Editing a minibinder against a Clostridium GntR-type protein

The target is an HTH gntR-type domain-containing protein from Clostridium, possibly one domain of it: MLIEIQFDSETPIYMQIRNEIVKAIATGKLKDGDGLPSVRQMSSMIEVNLHTINKAYNILKSEGYVQIDRRKGVIVKVDKKESYKTEFEEKMELILSESFLMGISEEEVLKRVKENFKKFSKED

The starting minibinder is: SGMFERMLEREKKHKEEITDPEIKAKVQKLLNEIEPLVEKLKRGGLSDGEREKVEDKLNVLFNQVELLVHEGRIAKRRAEEAAQ

The predicted pose of the binder on its target:
Amino acid sequence: MLIEIQFDSETPIYMQIRNEIVKAIATGKLKDGDGLPSVRQMSSMIEVNLHTINKAYNILKSEGYVQIDRRKGVIVKVDKKESYKTEFEEKMELILSESFLMGISEEEVLKRVKENFKKFSKED
Amino acid sequence: SGMFERMLEREKKHKEEITDPEIKAKVQKLLNEIEPLVEKLKRGGLSDGEREKVEDKLNVLFNQVELLVHEGRIAKRRAEEAAQ
């Protein structure tokens, strides 16, 4: 599994890791029940200290994207939370408001939505 | 040991981008603690237990550097915005 980190970004590294894993799950690059690399393995792969990796994994667990499996370590397991619907609505309204003010058309927004949903896996 | 050496070089570059002198000094102090530990790993000759202790310390120090570098980027952006 390859995660690209932008070390010069203002986005914290633990958030970048969290974001890349969420996207990998959504696109099917990581499937339900797949094991993530161990904290030590991930640290070695992307050259980031262990505590930053552990923070990212704890956030993923808290947000319901992964779980601890006693045999496999951290595994993909999406817990679909009903409370996310309200969070989704609020985030969508804000990003669309910002987009409108910055001159992004409805047509471009719809195009981006369609392109992203084409990338997402459908559960088989 | 190669990984920590590359991490050290990366953070040295990040430190040079920091404009807040207090934050930059804190990062430099941590890098001064990191450098001899990286050299110790590079030279080799450590037992498995000794190597683990050095690596544990390095992970703690690099985490502290990462937090300060992030803080330094925020401070730089705010200073640039105030100067507009």
């Amino acid at each position: 599994m390859l995660i690209e980190i932008q070390f010069d970004s203002e986005t914290p590294i633990y958030m970048q890791i969290r974001n890349e894993i969420v996207k990998a799950i959504a696109t099917g690059k990581l499937k339900d029940g797949d094991g993530l690399p161990s904290v030590r393995q991930m640290s070695s792969m992307i050259e980031v200290n262990l505590h930053t990796i552990n923070k990212a994994y704890n956030i993923l667990k808290s947000e319901g994207y992964v779980q601890i499996d006693r045999r496999k370590g951290v595994i993909v397991k999406v817990d679909k939370k009903e409370s996310y619907k309200t969070e989704f609505e609020e985030k969508m309204e804000l990003i669309l408001s910002e987009s409108f003010l910055m001159g992004i058309s409805e047509e471009e927004v719809l195009k981006r939505v369609k392109e992203n949903f084409k990338k997402f896996s459908k559960e088989d | 040991s190669g990984m920590f050496e590359r991490m050290l070089e990366r953070e040295k570059k990040h430190k040079e981008e920091i404009t807040d002198p207090e934050i930059k000094a804190k990062v430099q102090k941590l890098l001064n603690e990191i450098e001899p530990l990286v050299e110790k790993l590079k030279r080799g000759g450590l037992s498995d237990g000794e190597r683990e202790k050095v690596e544990d310390k390095l992970n703690v120090l690099f985490n502290q550097v990462e937090l300060l570098v992030h803080e330094g980027r925020i401070a730089k952006r705010r200073a640039e915005e105030a100067a507009q």

Nothing here is measured in a laboratory; all structures and effects on binding are computed predictions.

What happens on changing glutamate 66 to threonine, in the binder's third helix? Predicted binding is greatly reduced. Glu66 rests against the target's Ile13 and Thr52 and hydrogen bonds to Asn49 and Thr52, while the edited binder cannot be placed reliably. Threonine is probably too short to replace those bonds.

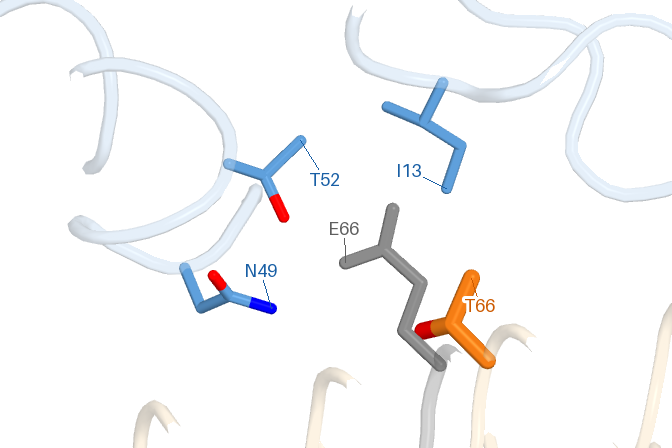
Glutamate 66 (gray) to threonine (orange), with target Ile13, Asn49 and Thr52 (blue). The close-ups each come from a single predicted structure, whose polar contacts are dashed; a bond that most other predictions lack is treated as absent in the text.

What about aspartate 56 to histidine, in the same helix? This design scores far below the incumbent, the best design so far. Asp56 has no consistent target contact here, yet the histidine design finds no dependable pose. The contacts do not explain the loss.

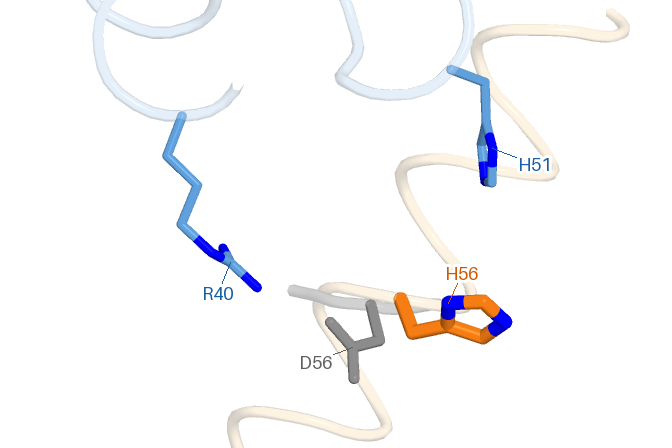
Aspartate 56 to histidine, with target Arg40 and His51.

How does methionine 7 to alanine, in the first helix, fare? The modelled interaction gets much weaker. Met7 lies across the target's Glu47, Val48 and Asn49, and with alanine the docking becomes uncertain. A lone methyl group presumably cannot fill that space.

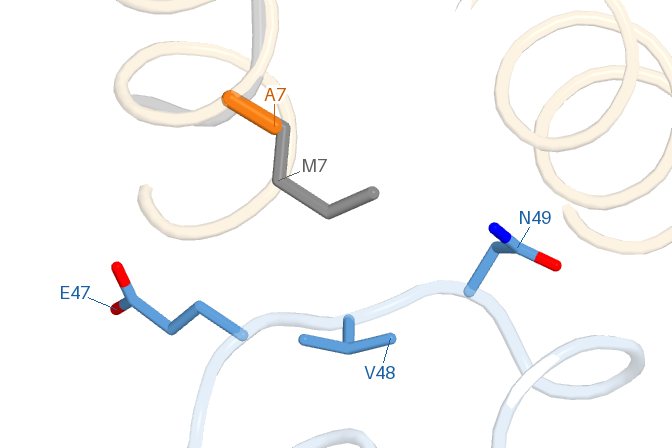
Methionine 7 to alanine, overlaid on the earlier pose, with target Glu47, Val48 and Asn49.

What follows from asparagine 63 to tyrosine, in the third helix? Predicted binding is improved, and this design becomes the incumbent. Both side chains touch the target's Asn49 and His51, so the gain may come from an aromatic ring covering the same partners more fully.

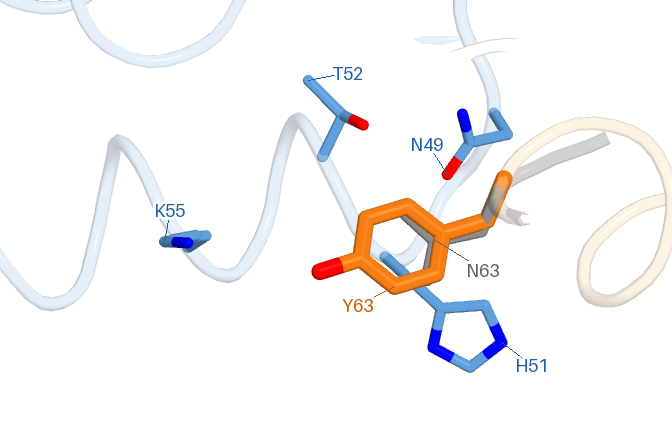
Asparagine 63 to tyrosine, with target Asn49, His51, Thr52 and Lys55.

Further along that helix, what does arginine 73 to glutamate do? It is predicted to destabilize the complex severely. Arg73 leans on the target's Asp8 and hydrogen bonds to the backbone of Phe7 and Asp8; with glutamate, no trustworthy pose emerges. A negative charge is plausibly repelled by this acidic target loop.

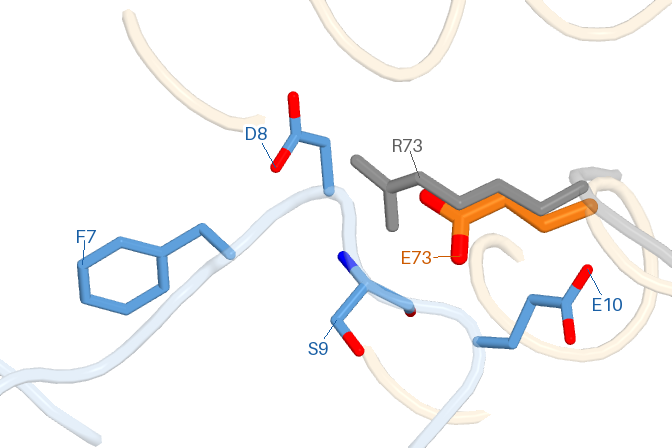
Arginine 73 to glutamate, with target Phe7, Asp8, Ser9 and Glu10.

And valine 60 to glycine, also in the third helix? The design scores above the incumbent and replaces it. Val60 sits against the target's His51, which Gly60 only grazes. Less contact does not by itself explain a gain, though the branched valine may fit awkwardly there.

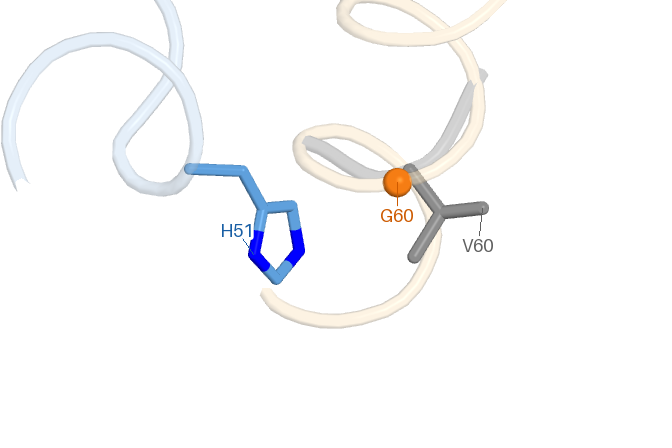
Valine 60 to glycine, with target His51.

What comes of arginine 10 to tyrosine, in the first helix? Predicted binding is sharply reduced. Arg10 contacts the target's Phe7 and hydrogen bonds to the Glu47 backbone, whereas the tyrosine design has no reliable placement. A rigid ring probably cannot do both jobs.

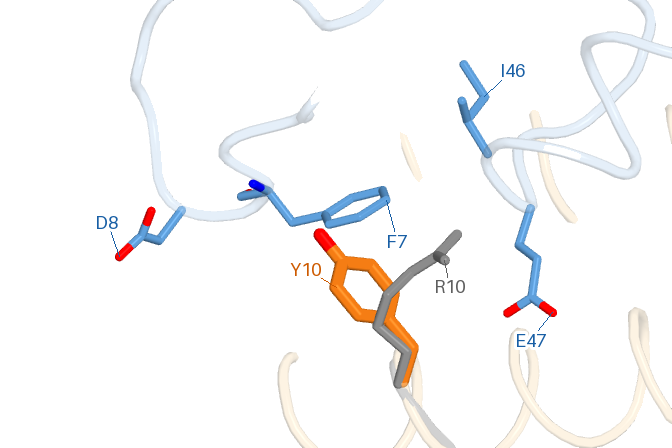
Arginine 10 to tyrosine, overlaid on the earlier pose, with target Phe7, Asp8, Ile46 and Glu47.

How does the binder respond to changing tyrosine 63 to phenylalanine? Predicted binding is essentially unchanged, so Tyr63 stays. Phenylalanine keeps the contacts with the target's Asn49 and His51, suggesting that the ring matters more than the hydroxyl.

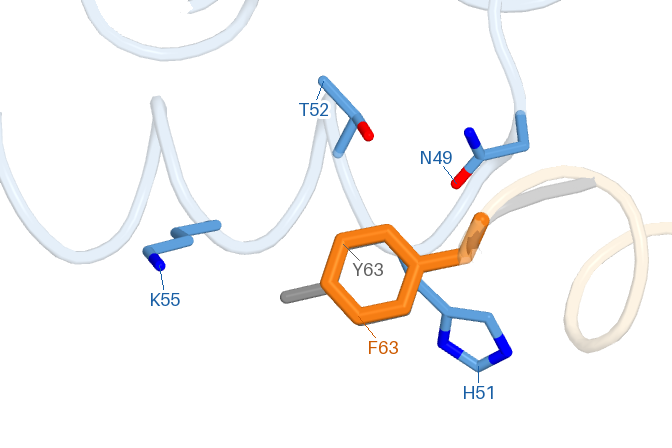
Tyrosine 63 to phenylalanine, with target Asn49, His51, Thr52 and Lys55.

What if two third-helix edits come together, asparagine 59 to histidine and arginine 73 to isoleucine? The design is superior by the score, and both edits carry forward. Like asparagine, His59 touches the target's Asn49 and Leu50 and hydrogen bonds to the Leu50 backbone. Ile73 still meets target Asp8 but gives up the bond to the Phe7 backbone. Binder Asp56 also gains a salt bridge to target Arg40. Neither edit can be credited alone.

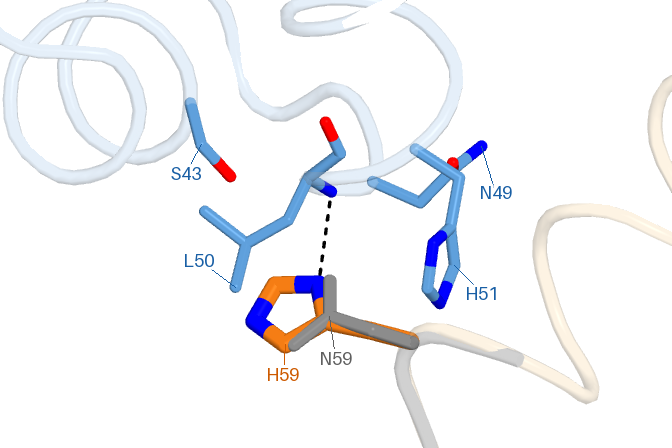
Asparagine 59 to histidine, with target Ser43, Asn49, Leu50 and His51.

What about histidine 14 to leucine in the first helix, with histidine 70 to alanine in the third? The design scores about level with the incumbent, which stays. Leu14 keeps contact with target Phe7 and adds Asp8. Ala70 loses histidine's contacts with target Glu10 and Pro12, including a backbone hydrogen bond, and binder Ile74 also leaves Glu10. Either these contacts matter little or the edits offset each other.

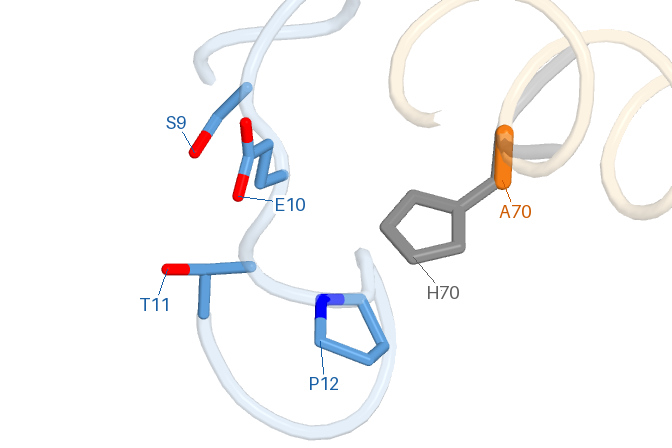
Histidine 70 to alanine, with target Ser9, Glu10, Thr11 and Pro12.

How do isoleucine 73 to histidine and arginine 77 to leucine, late in the third helix, fare together? The modelled interaction is about as strong as before, and neither is kept. His73 adds a backbone hydrogen bond to the contact with target Asp8, while Leu77 touches target Glu10 without arginine's salt bridge. Gain and loss may cancel, or both may be small.

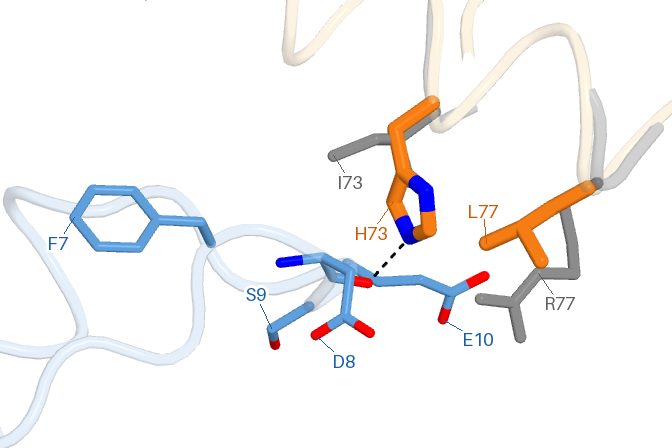
Isoleucine 73 to histidine and arginine 77 to leucine, with target Phe7, Asp8, Ser9 and Glu10.

And arginine 77 to lysine alone? Predicted binding is about the same, and Arg77 remains. Lysine preserves both the packing and the salt bridge with target Glu10, as suits another long, positive side chain.

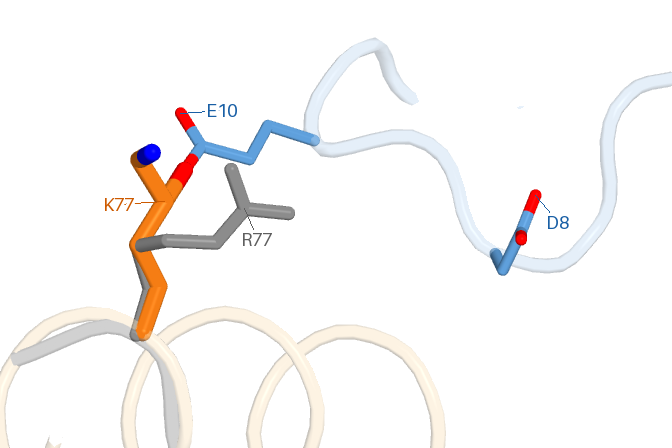
Arginine 77 to lysine, with target Asp8 and Glu10.

What does glutamate 66 to alanine do? The design is far inferior by the score. Ala66 holds none of glutamate's contacts with target Ile13, Asn49 and Thr52, and the binder shifts. Its Met7 leaves target Val48 and Asn49, and its Asp56 loses the bridge to target Arg40. Glu66 appears to anchor the wider interface.

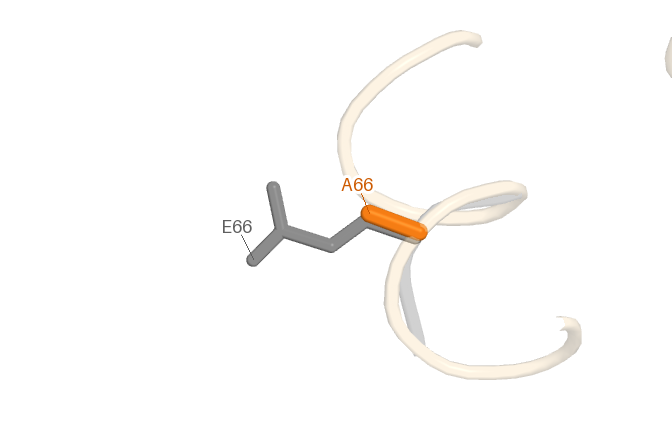
Glutamate 66 to alanine, with the earlier binder overlaid on this design's pose.

On the present incumbent, what comes of arginine 10 to tyrosine? The modelled interaction again gets much weaker. The binder docks differently, with Tyr10 against target Arg40, Gln41 and Ser44 and hydrogen bonded to Arg40. These contacts apparently cannot make up for the arrangement in which arginine links target Phe7 and Glu47.

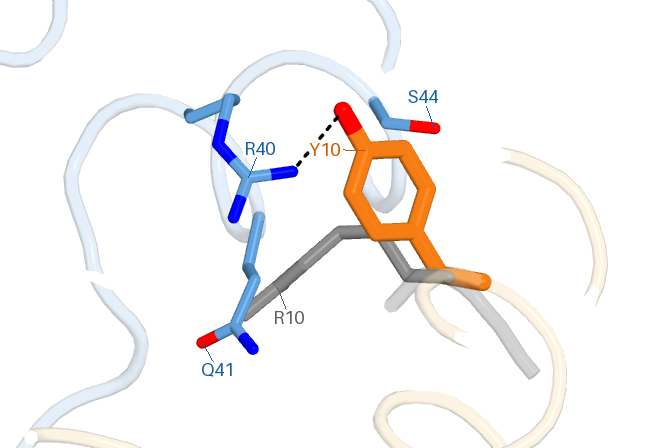
Arginine 10 to tyrosine, with the earlier binder overlaid on this design's pose beside target Arg40, Gln41 and Ser44.

What if methionine 3 to asparagine, in the first helix, accompanies isoleucine 73 to glutamine? Predicted binding is greatly reduced. Met3 rests on target Ser44 and Glu47, whereas Asn3 merely brushes these and Ser43. Gln73 keeps contact with target Asp8 and bonds to the Phe7 backbone. Lost methionine packing is a plausible cause, but neither edit is tested alone.

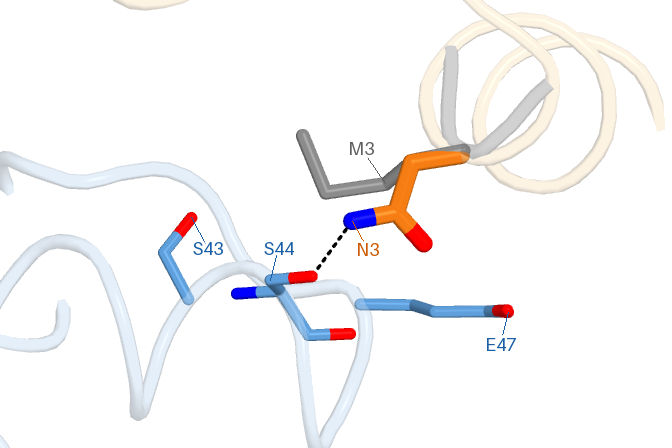
Methionine 3 to asparagine, with target Ser43, Ser44 and Glu47.

How does histidine 59 to tryptophan fare? It scores far below the incumbent. Trp59 still touches target Asn49 and Leu50, but a backbone hydrogen bond with Asn49 replaces the bond to Leu50. Binder Met7 loses its hold on target Glu47, Val48 and Asn49, suggesting that the bulkier ring disturbs neighboring packing.

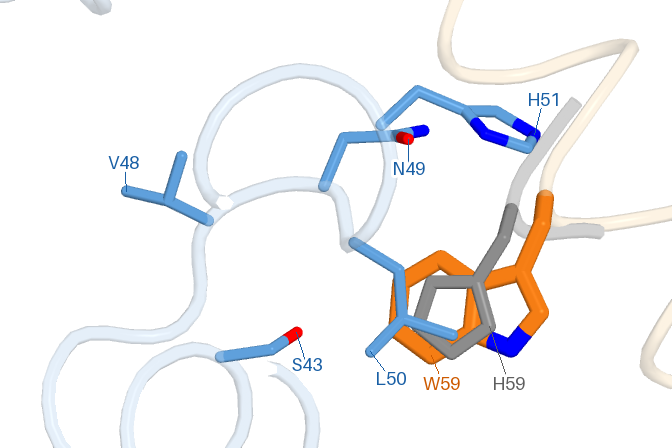
Histidine 59 to tryptophan, with target Ser43, Val48, Asn49, Leu50 and His51.

What follows from arginine 6 to methionine, in the first helix, with arginine 77 to serine? The pair is predicted to destabilize the complex. Met6 still touches target Glu47, Ser77 hydrogen bonds to target Glu10, and binder Ile73 gains contact with Glu10. However, the salt bridges to both glutamates disappear, which probably accounts for the loss, in unknown shares.

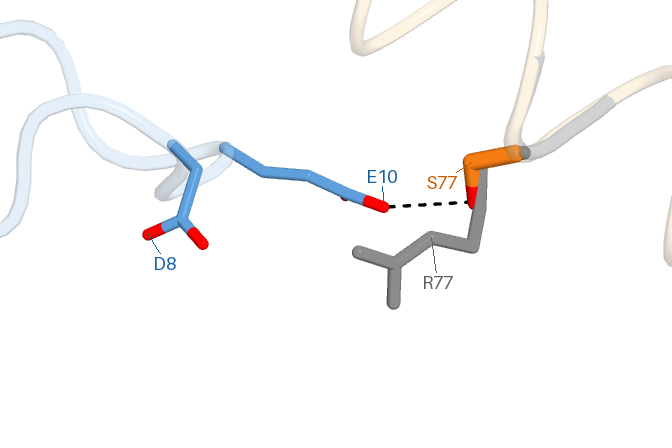
Arginine 77 to serine, with target Asp8 and Glu10.

And glycine 60 to lysine? Predicted binding is roughly unchanged, so Gly60 stays. Lysine restores packing against target His51 at no evident cost. Size alone therefore seems not to explain valine's disadvantage; branching close to the backbone might.

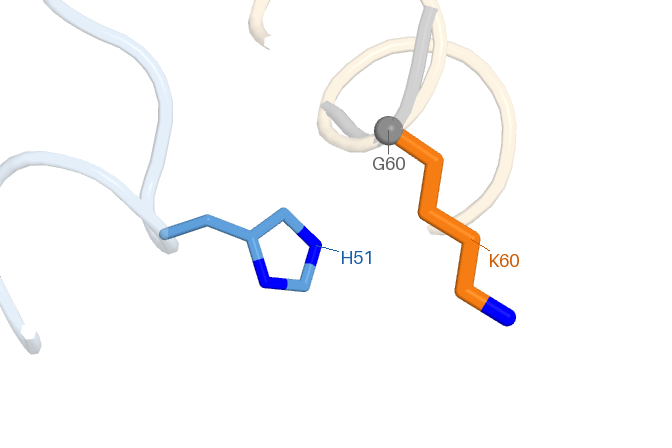
Glycine 60 to lysine, with target His51.

What happens with glutamate 66 to isoleucine plus histidine 70 to threonine? The design scores far below the incumbent. No credible pose remains to support the former contacts of Glu66 with target Ile13, Asn49 and Thr52, or of His70 with target Glu10 and Pro12. The earlier single edits make losing Glu66 the likelier cause, though Thr70 may contribute.

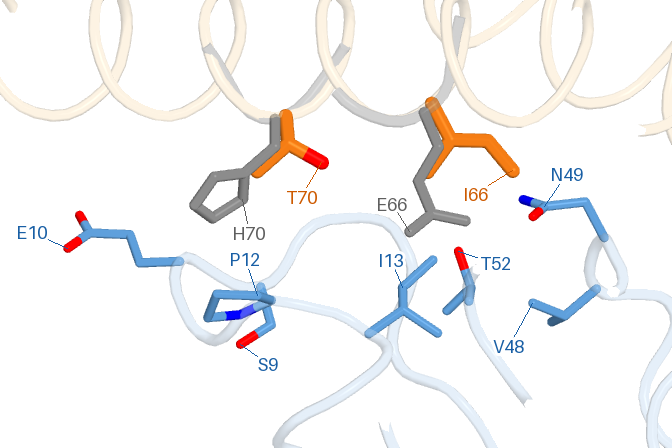
Glutamate 66 to isoleucine and histidine 70 to threonine, overlaid on the earlier pose, with target Glu10, Pro12, Ile13, Asn49 and Thr52.

The best design overall carries asparagine 59 to histidine, valine 60 to glycine, asparagine 63 to tyrosine and arginine 73 to isoleucine. It scores far above the start, and its interface is predicted with confidence. Its sequence is: SGMFERMLEREKKHKEEITDPEIKAKVQKLLNEIEPLVEKLKRGGLSDGEREKVEDKLHGLFYQVELLVHEGIIAKRRAEEAAQ

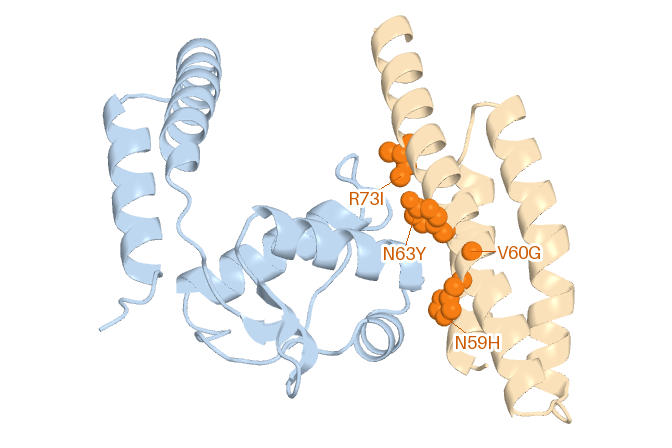
The final complex, with the target pale blue, the binder pale orange and side chains that differ from the start as orange spheres.

Against this target, the predictions favor a binder that grips the stretch from Glu47 to Thr52. On the binder's third helix, that means glutamate at 66 to hydrogen bond with target Asn49 and Thr52, an aromatic ring at 63, histidine rather than tryptophan at 59, aspartate at 56, and glycine or lysine rather than valine at 60. On its first helix, they favor methionine at 7 for packing and arginine at 10 to link target Phe7 and Glu47; support for binder Met3 and Arg6 comes only from paired edits.

Binder positions 14, 70, 73 and 77, facing the target loop from Phe7 to Pro12, appear more forgiving, and lysine serves about as well as arginine at 77. The predictions disfavor negative charge at 73, tyrosine at 10, shrinking Met7, replacing Glu66, and giving up the salt bridges at 6 and 77 together.